Student: The target is a bacterial ChrR-like cupin domain-containing protein: MLFESINTGCLDGNDTPWMPFAPYSNDVMVKYFKIDPVRGETITLLKAPAGMEMPRHHHTGTVIVYTVQGSWRYKEHDWVAHAGSVVYETASTRHTPQSAYAEGPDIITFNIVAGELLYLDDKDNIIAVENWKTSMDRYLNYCKAHGIRPKDLSTFEG

The starting minibinder is: SRRERFEKIAERVLALVKKYAKEGADTEEDYAALAADIKKVFKEEGFVAINVSDESLVNYAELLLKAYAAGYSDYDILMRLVNFLRDVGYFR

Here is the predicted structure of the unmutated complex.
Amino acid sequence: MLFESINTGCLDGNDTPWMPFAPYSNDVMVKYFKIDPVRGETITLLKAPAGMEMPRHHHTGTVIVYTVQGSWRYKEHDWVAHAGSVVYETASTRHTPQSAYAEGPDIITFNIVAGELLYLDDKDNIIAVENWKTSMDRYLNYCKAHGIRPKDLSTFEG
Amino acid sequence: SRRERFEKIAERVLALVKKYAKEGADTEEDYAALAADIKKVFKEEGFVAINVSDESLVNYAELLLKAYAAGYSDYDILMRLVNFLRDVGYFR
Repeated sequence: MLFESINTGCLDGNDTPWMPFAPYSNDVMVKYFKIDPVRGETITLLKAPAGMEMPRHHHTGTVIVYTVQGSWRYKEHDWVAHAGSVVYETASTRHTPQSAYAEGPDIITFNIVAGELLYLDDKDNIIAVENWKTSMDRYLNYCKAHGIRPKDLSTFEG
Repeated sequence: SRRERFEKIAERVLALVKKYAKEGADTEEDYAALAADIKKVFKEEGFVAINVSDESLVNYAELLLKAYAAGYSDYDILMRLVNFLRDVGYFR
């Protein structure tokens, strides 16, 4: 994995795989575009069935979410994010994401995440850490298991 | 340099985390007090933290204490602090 530079480029999402968001879910899928070990930034698509709720977590940095499809919300806020919306999260927020509706199309979001995601128990103790390394491991392991030649997502290889 | 300035704040904050941990800090009042001390460090060092709310800084104080209690090394906490600071603000 090279850490020397990031290039201006275009990565076609049809050329990168959806993979289960292991080990947390077999139903929530993630697609990686960028995994930057220097800045701790990831760029992803996330896909979840309607009616799902994800565990409460702490985002250490800025999160930007564009909703491609479906509707979702955080239990901690009054608004609902519909397709076409942008959610901007300042650093160090804690959220419990859920589908806005029990039925409907899959929720698809485009995400730019700075830093780490920490899953919390019911007393807000850290029980799991997601960061650039866990994302890179998930991506590379999936590619190896499925005979896919991985791209260098640290340099935004097109 | 800017990196040295970030590292100085990170070390000061880690020292506060250790102080609070030694005193057995584990309540919302303790987390708010630590956050207030962290905010004081920012002010003294000329750091403006614009991308984090006061409430979220309390969340972050709690996270730091819990990470320290969970056995995160000084290096791990310092690296995370520097990255956090770069994301949330700038120097005057």

All structures and binding outcomes here are computed predictions, not measurements.

What does the first step, K66→R + A67→L + R80→K, do to the binder?

Tutor: Computed binding goes down. In the baseline, the best design so far, K66 on helix 3 hydrogen-bonds to the target backbone at K123 and D124, A67 grazes target I126, and R80 on helix 4 forms a salt bridge with target E116. The swaps preserve charge, yet the variant cannot be placed reliably, and no single swap can be blamed.

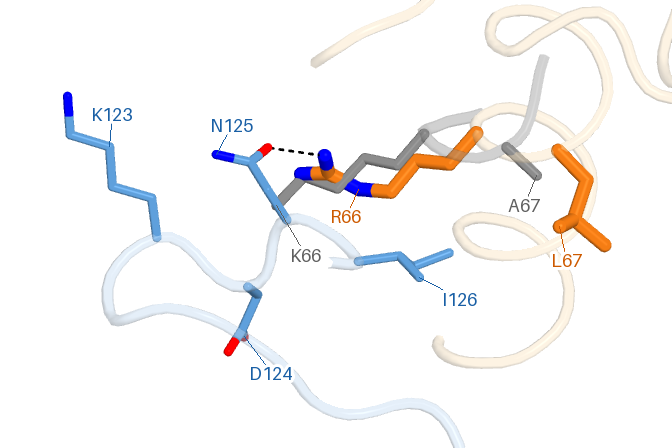
K66→R + A67→L near target K123, D124, N125 and I126, with old side chains gray, new ones orange and target residues blue. Each close-up shows one of several predicted models, with close polar atoms joined by dashes; the text goes by what most predictions agree on, which may be fewer bonds.

Student: What about K66→N alone?

Tutor: It is a far poorer predicted binder. Its position on the target is uncertain, but asparagine, short and neutral, probably cannot replace lysine's reach to the target backbone.

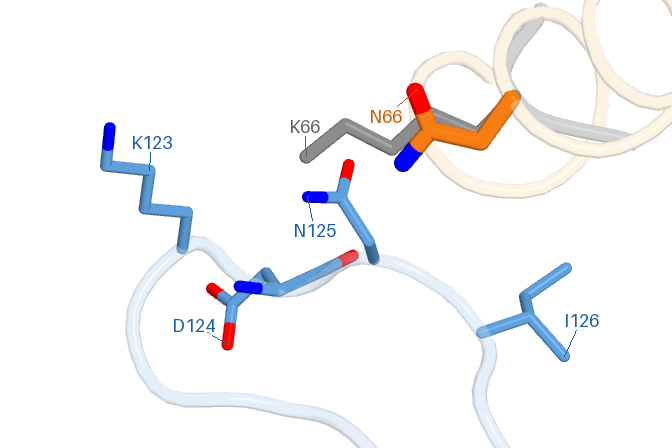
K66→N, overlaid on the baseline pose beside target K123 to I126.

Student: And Y60→H + K66→W + R80→Y?

Tutor: Computed binding drops. The swaps replace the tyrosine lying against target S92 and remove the positive charges facing target D124 and E116. Any of these could matter, and there is no dependable structure to separate them.

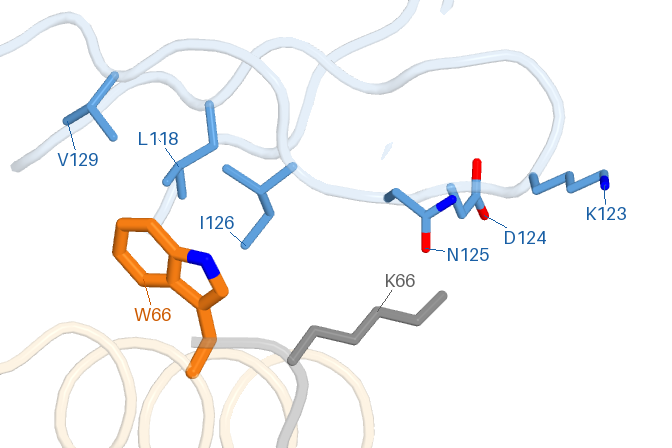
K66→W near target L118, D124, I126 and V129.

Student: How does N51→Q + E62→W fare?

Tutor: Computed binding falls steeply. Baseline N51, in a loop, hydrogen-bonds to target T62 and Y88, while E62 on helix 3 pairs with target R94. Tryptophan cannot keep that salt bridge, but with two swaps and no settled placement, the cause stays open.

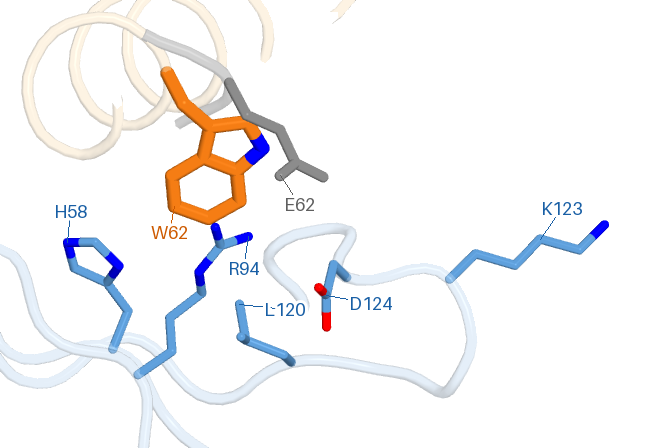
E62→W near target H58, R94 and D124.

Student: What happens with N51→Y + R80→E?

Tutor: This gives a much poorer predicted binder. The complex is too uncertain to read, though tyrosine may crowd the loop's polar contacts, and glutamate would face the like charge of target E116.

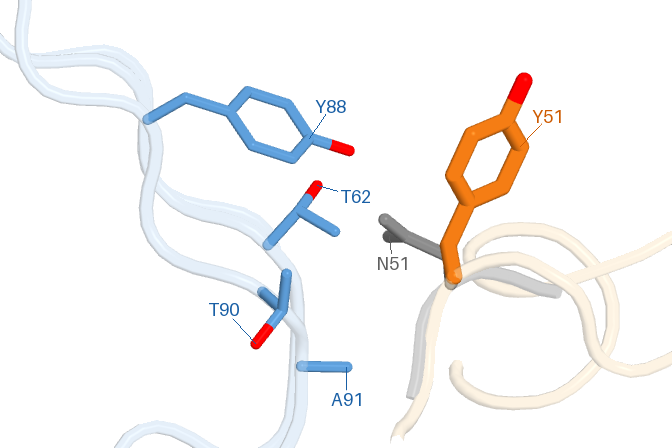
N51→Y among target T62, Y88, T90 and A91.

Student: And L63→W + F84→V?

Tutor: Computed binding goes down. L63 on helix 3 nestles against target H58, L118 and I126, and F84 on helix 4 meets target A91. Tryptophan may be too bulky or valine too small, but no trustworthy arrangement emerges to tell us.

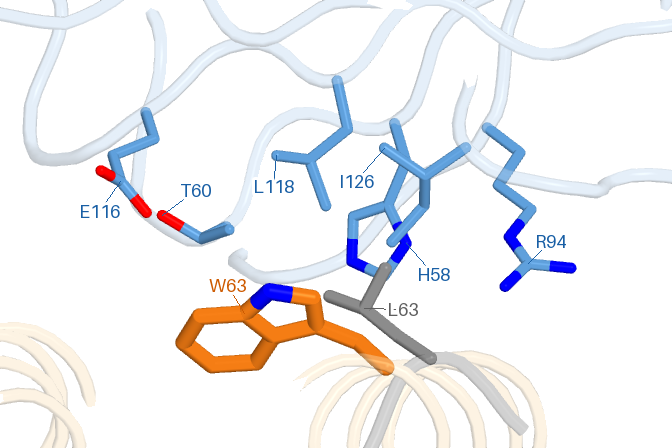
L63→W near target H58, L118 and I126.

Student: What does K66→F do?

Tutor: It makes a far poorer predicted binder, with no clear docking position. Phenylalanine's ring cannot hydrogen-bond to the target backbone. Together with the asparagine result, this suggests the site favors a long, positively charged donor.

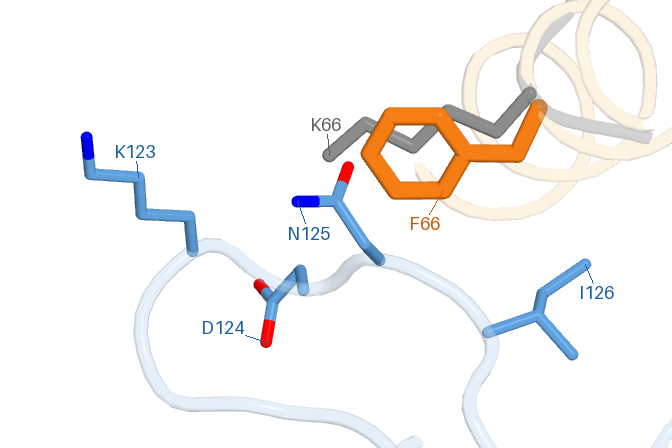
K66→F, overlaid on the baseline pose beside target K123 to I126.

Student: How about L63→Y?

Tutor: Computed binding goes up sharply, and this becomes the baseline. Tyrosine keeps leucine's contact with target L118, trades target H58 and I126 for T60, and hydrogen-bonds to target E116. A ring tipped with a hydroxyl seems to suit this partly greasy, partly polar patch.

Elsewhere, binder N83 gains contacts with target V38 and R39, and binder E62 no longer sits near the like-charged target D124. Binder N59 and K66 lose hydrogen bonds to target R94 and K123, respectively.

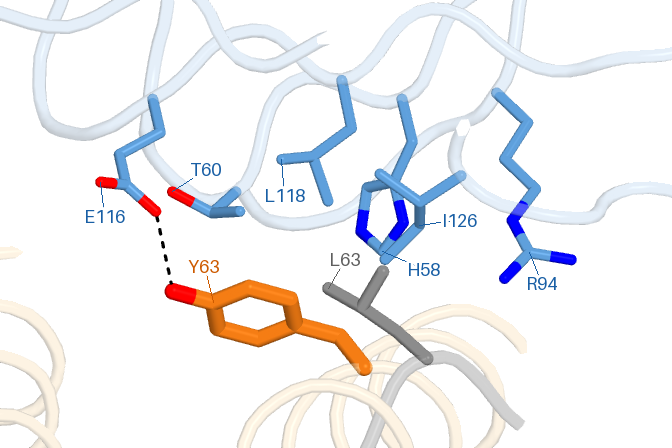
L63→Y among target H58, T60, E116, L118 and I126.

Student: From there, what does S53→T + N83→Y give?

Tutor: A poorer predicted binder. In the loop, T53 brushes target T90, where serine had no steady contact. On helix 4, Y83 keeps asparagine's hydrogen bond to the target V38 backbone and rests against both V38 and R39. These contacts do not explain the decline.

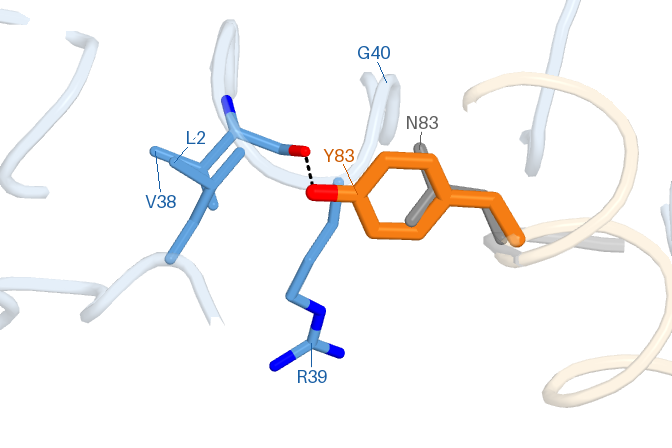
N83→Y beside target V38, R39 and G40.

Student: And F84→Y?

Tutor: Computed binding goes down a long way. Either ring only skims target T60 and A91, but binder N51 loses its backbone hydrogen bond with target A91, V52 loses its packing there, and S56 loses its bond to target S92. The added hydroxyl may dislodge this stretch of the binder.

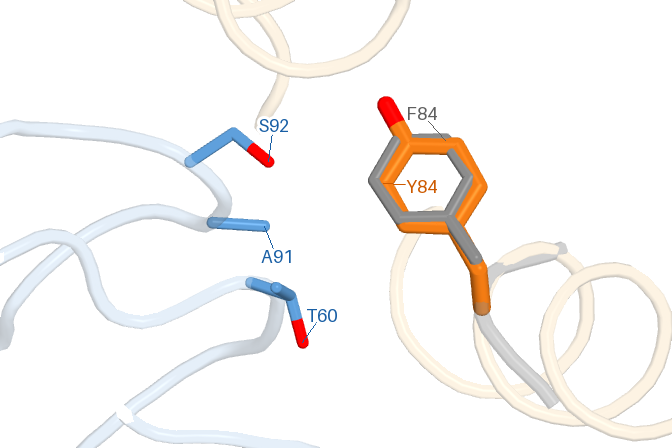
F84→Y near target T60, A91 and S92.

Student: What comes of Y60→T?

Tutor: Computed binding is about unchanged, so the baseline stays. The helix 3 tyrosine lies against target T60 and S92 and bonds to S92 through its backbone. Threonine loses the packing but still hydrogen-bonds to S92, suggesting the ring is dispensable.

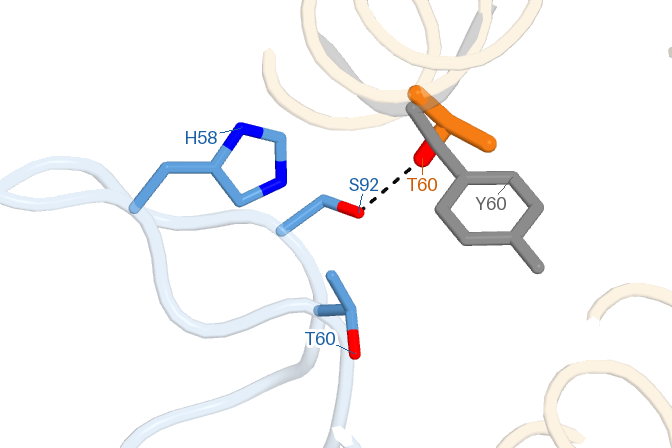
Binder Y60→T near target H58, T60 and S92.

Student: What about Y63→F + F84→R + R86→M?

Tutor: That variant is a far poorer predicted binder and cannot be docked with confidence. It removes the hydroxyl that bonds to target E116 and puts a charge near target A91, either of which could hurt. Binder R86, on helix 4, has no steady contact to lose.

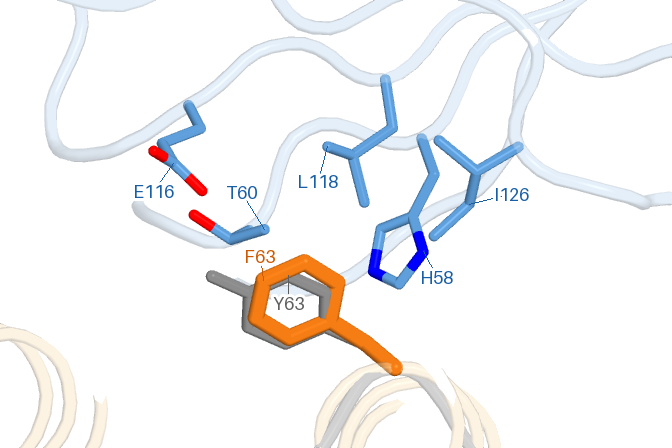
Y63→F, overlaid on the baseline pose near target T60, E116 and L118.

Student: And N59→R + E62→R + R80→K?

Tutor: Computed binding drops heavily. On helix 3, baseline N59 leans on target R94 and E62 forms a salt bridge with it. Arginines there would plausibly repel R94, although the variant's geometry is unresolved.

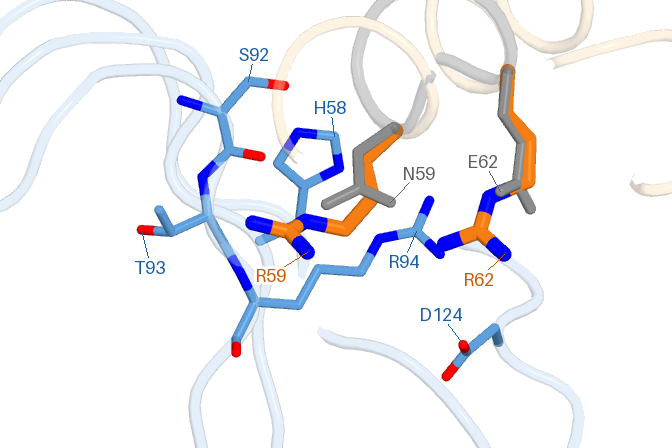
N59→R + E62→R, overlaid on the baseline pose near target S92, R94 and D124.

Student: How does the step N51→Q + S56→G + Y75→E turn out?

Tutor: It yields a better predicted binder, and all three swaps join the baseline. Q51 keeps the hydrogen bonds to target Y88 and the A91 backbone, but lets go of target T62 and T90. G56, on helix 3, keeps its backbone bond to target S92 without serine's packing. Position 75, on helix 4, makes no steady contact before or after. The contacts leave the gain unexplained.

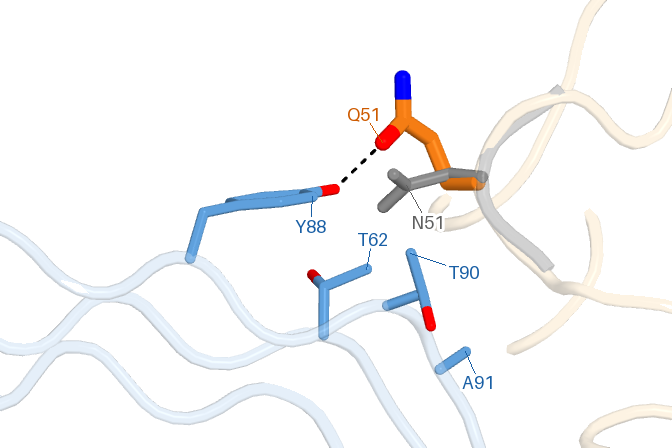
N51→Q among target T62, Y88, T90 and A91.

Student: What of Q51→N + Y63→F + R80→F?

Tutor: Computed binding goes down. N51 regains its bond to target T62, and both phenylalanines still lie against the target, but the hydrogen bond and salt bridge to target E116 are gone. That loss may outweigh new contacts, such as binder D76 pairing with target K133, though the swap at 51 could also contribute.

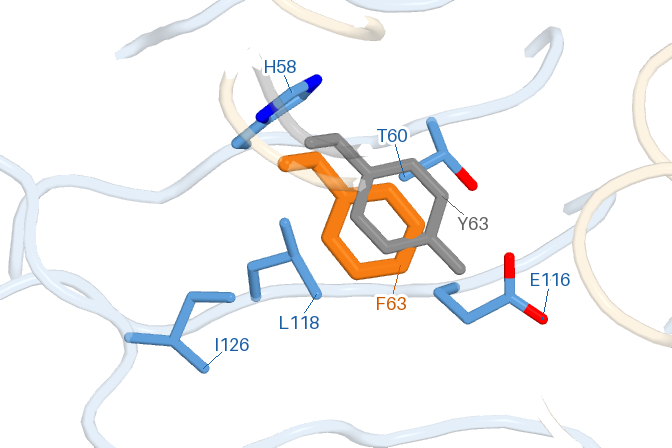
Y63→F among target T60, E116, L118 and I126.

Student: And V88→Y?

Tutor: It is a much poorer predicted binder. Valine, on helix 4, just grazes target A91, whereas tyrosine presses against target G61, T62, A91 and A114. Meanwhile binder D87 loses its bond to the target T62 backbone, and binder V52 and N83 lose packing. The large ring appears to make its contacts at its neighbors' expense.

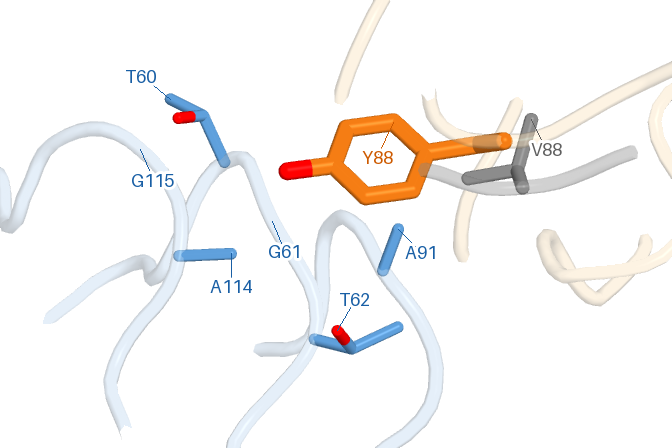
V88→Y against target G61, T62, A91 and A114.

Student: What does S53→T + A67→I do?

Tutor: Computed binding rises, and both swaps are kept. T53 settles against target T90, which serine only brushed, perhaps thanks to its extra methyl group. Binder N59 also gains packing against target S92. Position 67 has no steady target contact either way, but neither swap is isolated, so the credit belongs to the pair.

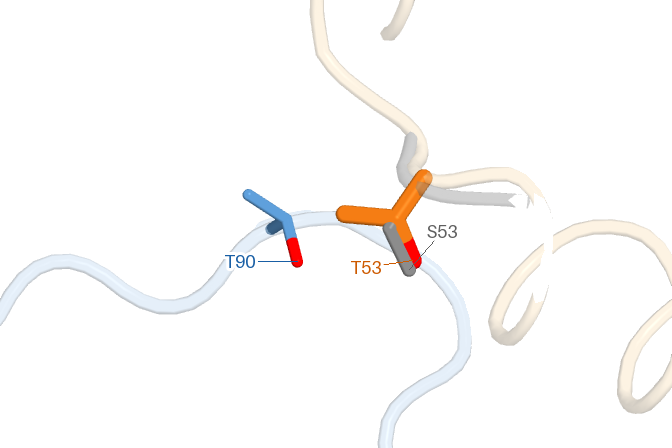
S53→T beside target T90.

Student: Which design is best overall?

Tutor: The one carrying N51→Q + S53→T + S56→G + L63→Y + A67→I + Y75→E. It is a far better predicted binder than the start, with a confidently modelled interface: SRRERFEKIAERVLALVKKYAKEGADTEEDYAALAADIKKVFKEEGFVAIQVTDEGLVNYAEYLLKIYAAGYSDEDILMRLVNFLRDVGYFR

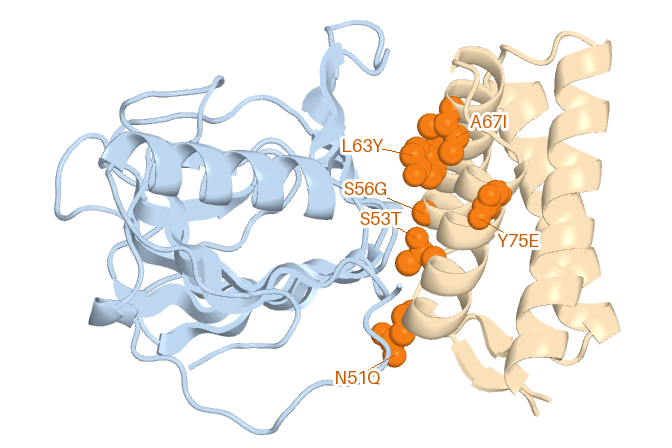
The final complex, with the target pale blue, the binder pale orange and side chains that differ from the start as orange spheres.

Student: So what does this target want from a binder?

Tutor: The predictions most clearly favor tyrosine at 63, with its ring against target T60 and L118 and its hydroxyl bonded to target E116. Around it they favor complementary charges: R80 for target E116, E62 for target R94, and K66 reaching the target backbone at D124.

They also favor a close fit along target Y88 to S92, made by binder Q51, V52, T53, G56 and N59, largely through hydrogen bonds and modest side chains. Binder position 60 accepts tyrosine or threonine. On helix 4, the compact polar residues N83 and D87 bond to target V38 and T62.

The swaps to avoid, by these predictions, are tyrosine at 84 or 88 and asparagine or phenylalanine at 66. Combinations that reverse the charge at 62 or 80, or strip target E116 of its polar partners, also lower computed binding.